Engineer: A tryptophan sits in a largely helical patch on our target, the ribonuclease VapC from the Terrabacteria group. The binder is a nanobody, and numbering runs sequentially along each chain.

The target is: MTYLFDTDRAADWLNGRADARQLVTRLLPTGIAISAVSYAEIVEGILGGRDPAREEEGFQTFLRAIPVLGIDAAIARRTGELRLDLRRRGLGVNHRALDLFVAATALEHGLTLVTRNTRHYRDVPGLTLYQDA

The starting nanobody is: QVQLQESGGGLVQPGGSLRLSCAASGSDVIPAAMGWYRQAPGKQREQVATIFGERITDYADSVKGRFTISRDNAKNTVYLQMNSLKPEDTAVYYCNAVWMINPARTESSWGQGTQVTVSS

The two are predicted to dock like this:
Amino acid sequence: MTYLFDTDRAADWLNGRADARQLVTRLLPTGIAISAVSYAEIVEGILGGRDPAREEEGFQTFLRAIPVLGIDAAIARRTGELRLDLRRRGLGVNHRALDLFVAATALEHGLTLVTRNTRHYRDVPGLTLYQDA
Amino acid sequence: QVQLQESGGGLVQPGGSLRLSCAASGSDVIPAAMGWYRQAPGKQREQVATIFGERITDYADSVKGRFTISRDNAKNTVYLQMNSLKPEDTAVYYCNAVWMINPARTESSWGQGTQVTVSS
């Protein structure tokens, strides 16, 4: 496993955006996962969407090749450490509480985070963000 | 161990066609995704086409409208139909297949590659 897709990139794939479809094609052989946070956010979008049954089918197809990484005690502890470190540096944590679980998931598994919202993560120490060439 | 075997490469004139095949063996599990990638001399390997599940396909911009990916799950085989071939399509073409080996991990396998040469 090499990459962790944030909710936005996974949703872009599910919505059929060409850039996201090509990105998954490029990265999939090296291994892509999503976090449990992204799973929950995608399910919320599906259940609130226009055609939940069709969207769920697309999501189940995606999940056949994309593992969902749970939040265990190690990830939860890492999230707490990140929150304290950022607070001691005078940086906000409460507005991105779920994003910090995503970051901790990436850090604990040694994964590169793939997201459009790089501004939410660039102050997280040790986190590698995917950069399009 | 899963093994992938590509076939169907060769030398073809510009405007010609080839059909690549990639057969997967050594596993009872149908791959979740299969795809074609290519590498020209001195360049990085690039994606060409992927099929997710049975119907969700995606193509590199450079091959859209000319190449078609398909799969036959009964034979555990993926195909790439290449039409209107151009000299810039010259490369070694590699097959990849992706499996979920447990709920937290995937594994992929690469074929050995098949040469496609488009030349006058």

How do they meet?

Analyst: Every complex here is a computed model, and every binding outcome is a prediction drawn from it, not a measurement. The tryptophan, target Trp13, forms a hydrophobic surface with Val24, Leu28, Phe62, Ala65 and Ile66, where binder Phe52 of CDR2 rests. Binder Tyr37 and Thr50 hydrogen-bond to target Thr25, while CDR3 covers target Pro29 and Pro67.

Engineer: With that as the baseline, what do D28T in CDR1 and A104H in CDR3 do?

Analyst: Computed binding stays about level, so neither is kept. Binder position 28 has no stable target contact as aspartate or threonine. His104 only grazes target Met1, Pro67 and Leu69, as alanine does, plus Val68. A salt bridge appears between binder Arg55 and target Glu57 without evident benefit.

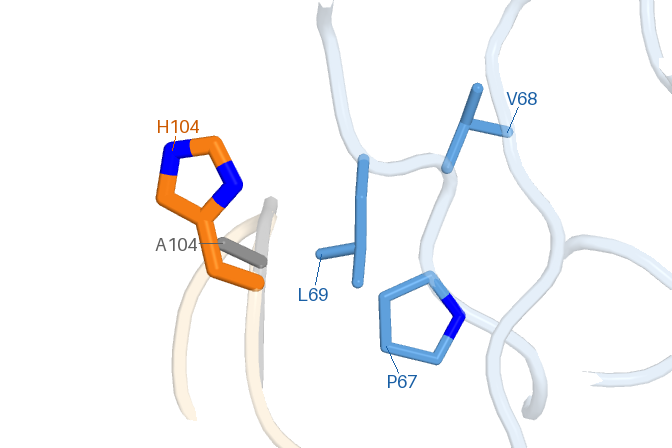
A104H near target Pro67, Val68 and Leu69, with the old side chain gray, the new one orange and target residues blue. Dashes in these pictures mark polar contacts in a single prediction; the discussion ignores those that don't recur across predictions.

Engineer: What about V98F in CDR3?

Analyst: Computed binding goes down sharply. Binder Val98 lies against target Leu28, and with phenylalanine the nanobody has no reliable placement. The rigid ring may be too bulky for that space. Valine stays.

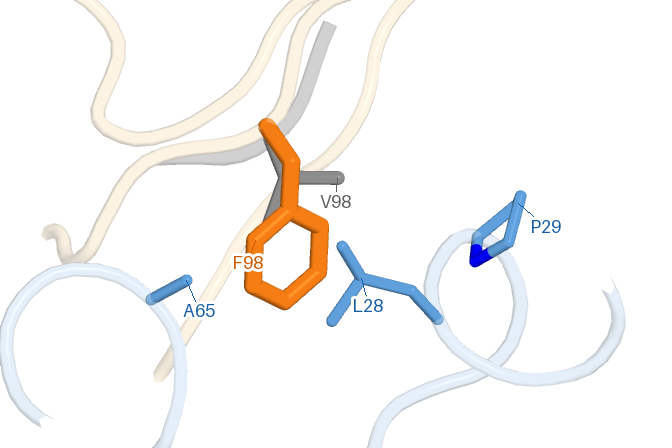
V98F beside target Leu28, Pro29 and Ala65.

Engineer: And A32G in CDR1?

Analyst: Computed binding goes up, making this variant the baseline. The alanine methyl presses on target Arg64 and Ala65, whereas glycine hardly reaches them. Removing it may relieve crowding against the helix or let the loop settle more comfortably.

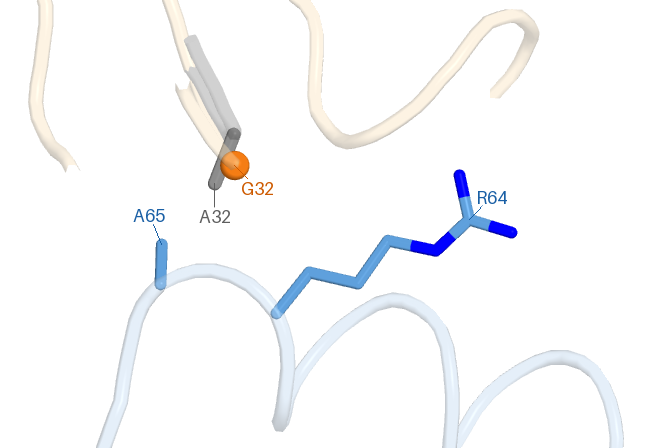
A32G opposite target Arg64 and Ala65.

Engineer: How do A104W and T106W fare together in CDR3?

Analyst: There is little change in computed binding, and the baseline stands. Binder Thr106 contacts target Pro67; tryptophan adds target Met1, Gly31 and a hydrogen bond to the Ala65 backbone. However, binder Trp104 finds no lasting partner, and Ser108 loses its packing against target Pro29. Gains and losses may cancel.

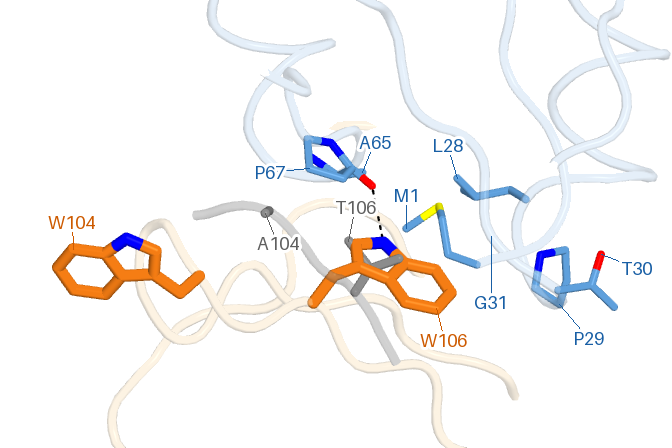
T106W and A104W with target residues including Met1, Gly31, Ala65 and Pro67.

Engineer: What happens with F52P in CDR2 and S108P in CDR3?

Analyst: Computed binding goes down steeply, with no dependable pose, so both are dropped. In the baseline, binder Phe52 covers target Trp13, Val24, Leu28 and Ala65, and binder Ser108 hydrogen-bonds to the target Pro29 backbone. Prolines remove the aromatic ring and the hydroxyl while constraining the backbone. Either substitution could be responsible.

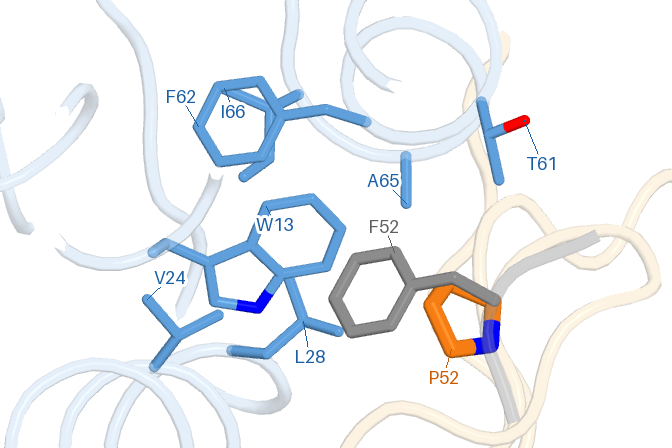
F52P laid onto the earlier pose, among target residues including Trp13, Val24, Leu28 and Phe62.

Engineer: And T57S in CDR2?

Analyst: Computed binding is essentially unchanged, so threonine remains. Either side chain merely brushes target Arg21, suggesting that the methyl matters little. Neighboring binder Asp58 gains a salt bridge to that arginine, with no clear payoff.

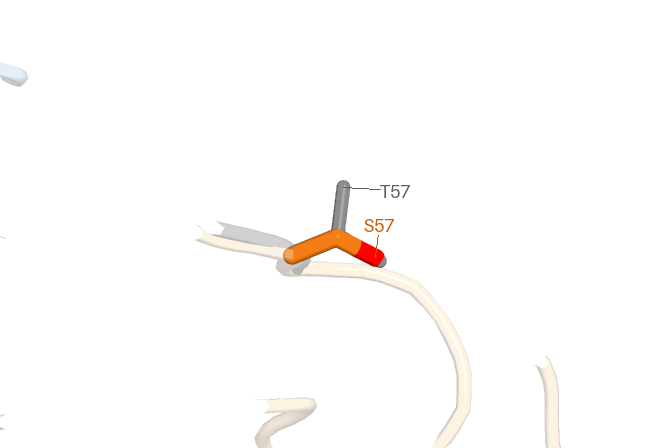
T57S, with no target residue close enough to draw.

Engineer: What does D58P do next door?

Analyst: It sends computed binding far down and is discarded. Binder Asp58 rests against target Arg21, a suitable neighbor for a negative charge, while the proline variant cannot be placed with confidence. Losing the carboxylate, distorting the backbone or both could explain this.

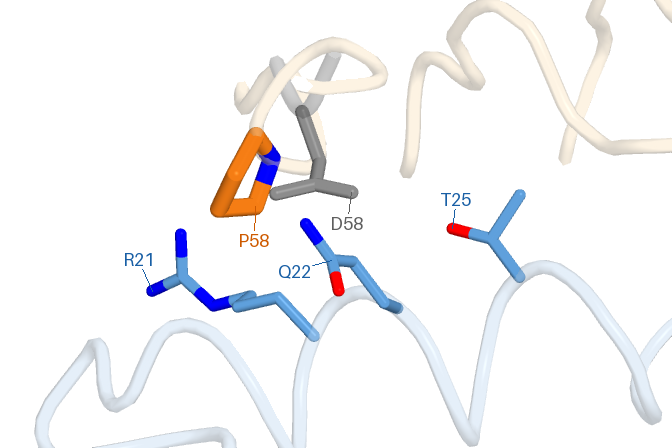
D58P laid onto the earlier pose, near target Arg21, Gln22 and Thr25.

Engineer: How about T106S in CDR3?

Analyst: Computed binding goes up, and serine joins the baseline. Both residues contact target Pro67, so the visible gains lie elsewhere. Binder Phe52 adds packing with target Phe62, binder Met100 reaches target Arg64, and binder Pro103 forms a backbone-to-backbone hydrogen bond with target Val68. Serine may let CDR3 seat differently. Simple crowding seems less likely, since the variant containing Trp106 is tolerated.

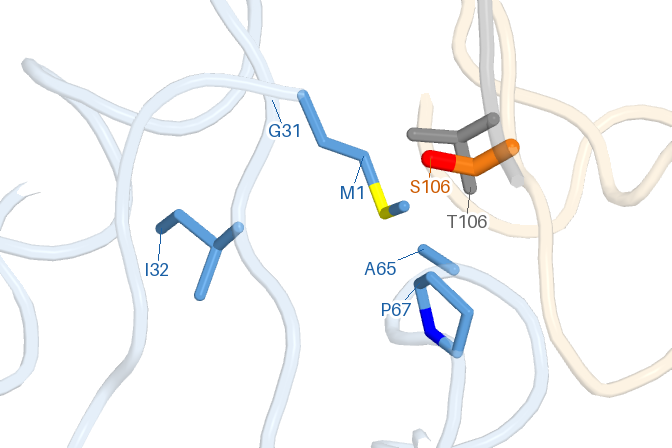
T106S with target Met1, Gly31, Ile32, Ala65 and Pro67.

Engineer: What comes of T50S in CDR2 with V98L in CDR3?

Analyst: The pair takes computed binding up, and both carry forward. Binder Ser50 preserves threonine's hydrogen bond and packing with target Thr25. Binder Leu98 keeps valine's contact with target Leu28 but loses the one with Ala65. In the framework, Gln47 now lies against target Arg26 and hydrogen-bonds to the backbones of target Gln22 and Arg26, although binder Ser108 stops packing against target Pro29.

Leucine's flexibility may let it fit where phenylalanine apparently cannot, but neither substitution can be credited alone.

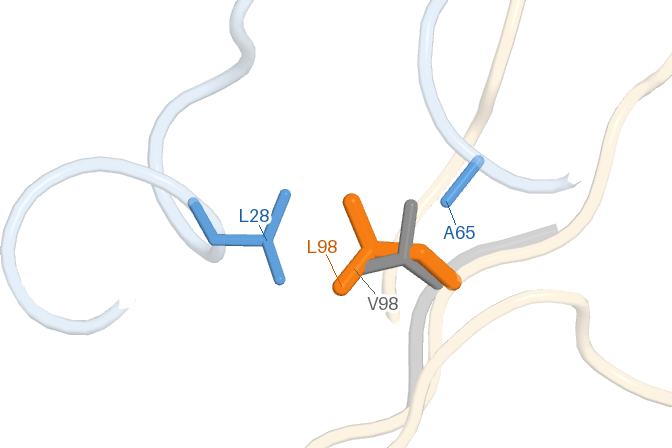
V98L beside target Leu28 and Ala65.

Engineer: And A33L in CDR1?

Analyst: Computed binding goes down heavily, so alanine stays. Binder Ala33 only skims target Leu28 and Ala65, and leucine leaves the complex without a trustworthy arrangement. That light contact probably does not mean there is room for a larger side chain.

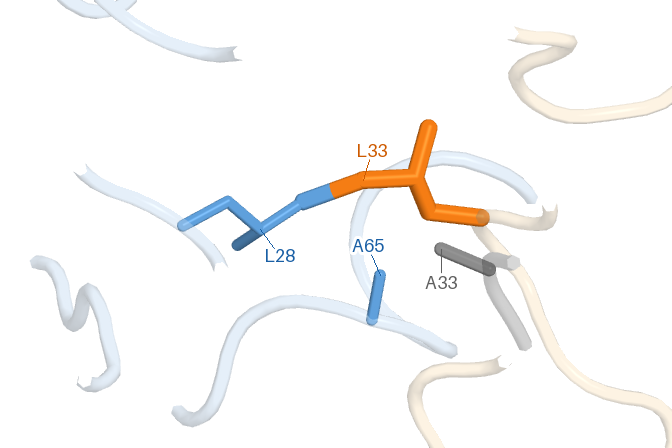
A33L near target Leu28 and Ala65.

Engineer: What about D58Y in CDR2?

Analyst: Computed binding goes down a long way, and the baseline holds. By now binder Asp58 touches target Arg21 and Gln22 and hydrogen-bonds to Thr25; tyrosine gives no convincing pose. Together with the proline result, this suggests that the position depends on a compact, negatively charged hydrogen-bond acceptor.

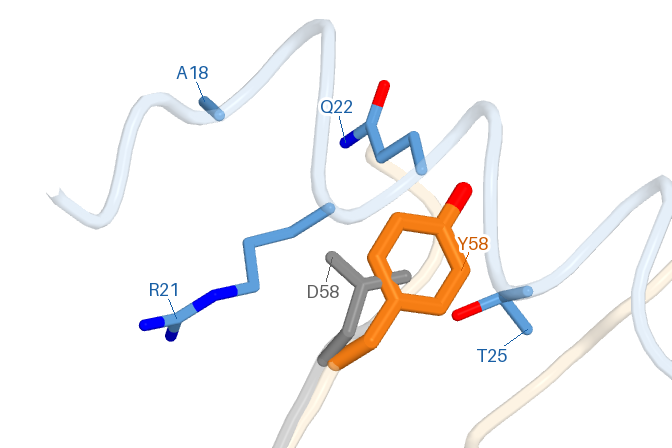
D58Y laid onto the earlier pose, with target Ala18, Arg21, Gln22 and Thr25.

Engineer: How does the variant with I30L in CDR1 and R105N in CDR3 do?

Analyst: Its computed binding goes down markedly, its placement is uncertain, and it is set aside. Binder Ile30 has no persistent target contact, and Arg105 just grazes target Pro67. The contacts do not explain the loss or single out either substitution.

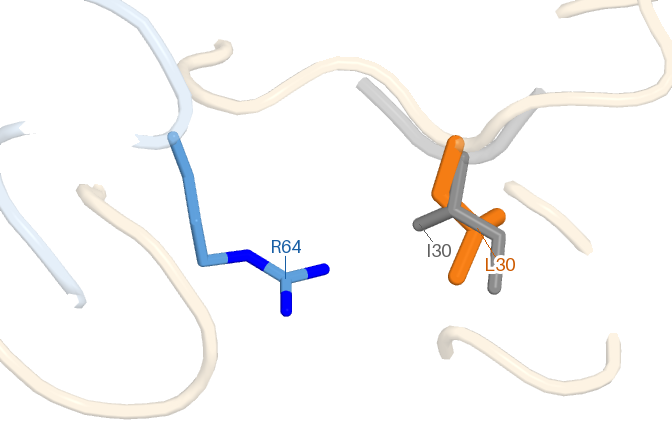
I30L laid onto the earlier pose, near target Arg64.

Engineer: And Y59P in CDR2?

Analyst: Down goes computed binding, by a wide margin, so tyrosine is retained. Binder Tyr59 hydrogen-bonds through its backbone to target Gln22. Proline lacks an amide hydrogen and restricts backbone shape, which may disrupt that bond or the strand, though there is no reliable pose to check.

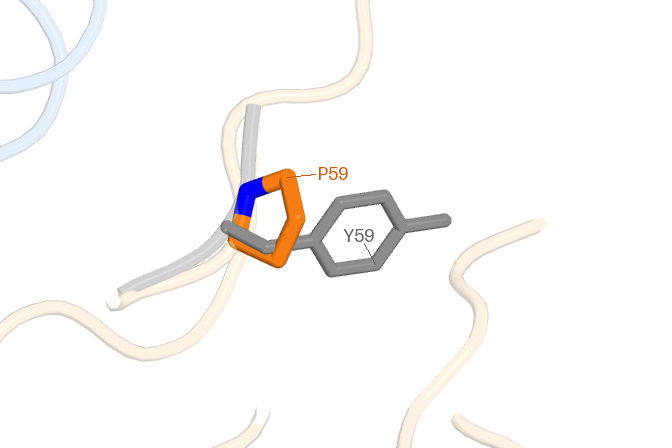
Y59P laid onto the earlier pose, with no target residue near enough to draw.

Engineer: What do P103L and A104L do in CDR3?

Analyst: They drive computed binding far down, and neither is adopted. In the baseline, binder Pro103 makes the backbone bond to target Val68, and Ala104 lightly touches that same stretch. The variant has no well-defined placement. Proline may hold the loop in shape, but either leucine could cause the loss.

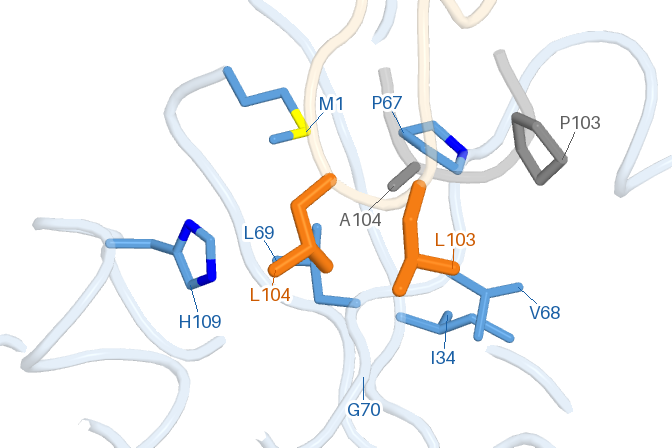
A104L and P103L with target residues including Met1, Pro67, Val68 and Leu69.

Engineer: What about G32A in CDR1?

Analyst: Computed binding goes down strongly, so glycine stays. The restored methyl again presses on target Arg64 and Ala65, and binder Leu98 gains contact with target Ala65. Meanwhile binder Tyr37 loses its packing with target Thr25, and binder Gln47 loses its bonds to the target Gln22 and Arg26 backbones. In keeping with A32G, the methyl may shift the nanobody at the expense of distant contacts.

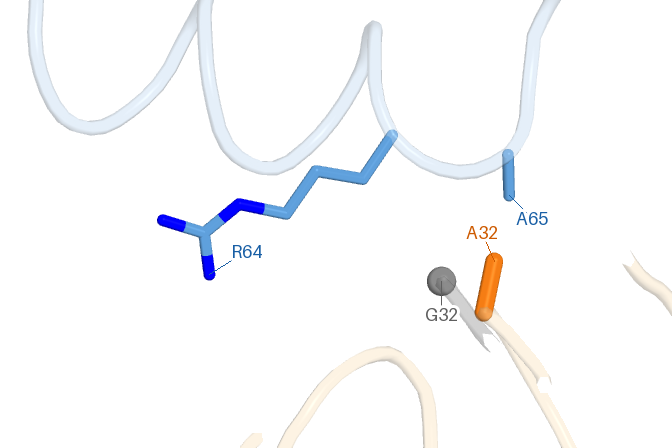
G32A opposite target Arg64 and Ala65.

Engineer: Which design comes out best overall?

Analyst: The one carrying A32G, T50S, V98L and T106S. Its computed binding is far above the start's, and its interface is predicted with confidence.

Its sequence is: QVQLQESGGGLVQPGGSLRLSCAASGSDVIPGAMGWYRQAPGKQREQVASIFGERITDYADSVKGRFTISRDNAKNTVYLQMNSLKPEDTAVYYCNALWMINPARSESSWGQGTQVTVSS

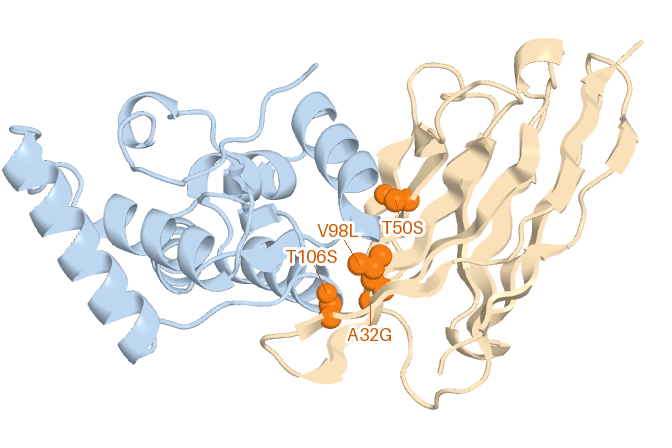
The whole final complex, with the target pale blue, the binder pale orange and side chains that differ from the start as orange spheres.

Engineer: So what does this target want from a binder?

Analyst: The predictions favor a hydrophobic center: binder Phe52 and Ile56 against target Trp13, an aliphatic residue at binder position 98 against target Leu28, and binder Met100 along target Arg64 to Pro67. Beside it, binder Tyr37, Gln47, Ser50, Asp58, Asp61 and the Tyr59 backbone supply hydrogen bonds to the target helix bearing Gln22, Thr25 and Arg26. Binder Tyr37, Asn96 and Trp110 surround target Pro29.

Within the loops, the predictions favor Gly32 and Ser106, with Ala33 and Pro103 preserved. They argue against added bulk at binder positions 32 and 33, aromatic rings at 58 and 98, and prolines in the contacting stretch of CDR2. Extra local contact alone does not ensure that computed binding goes up.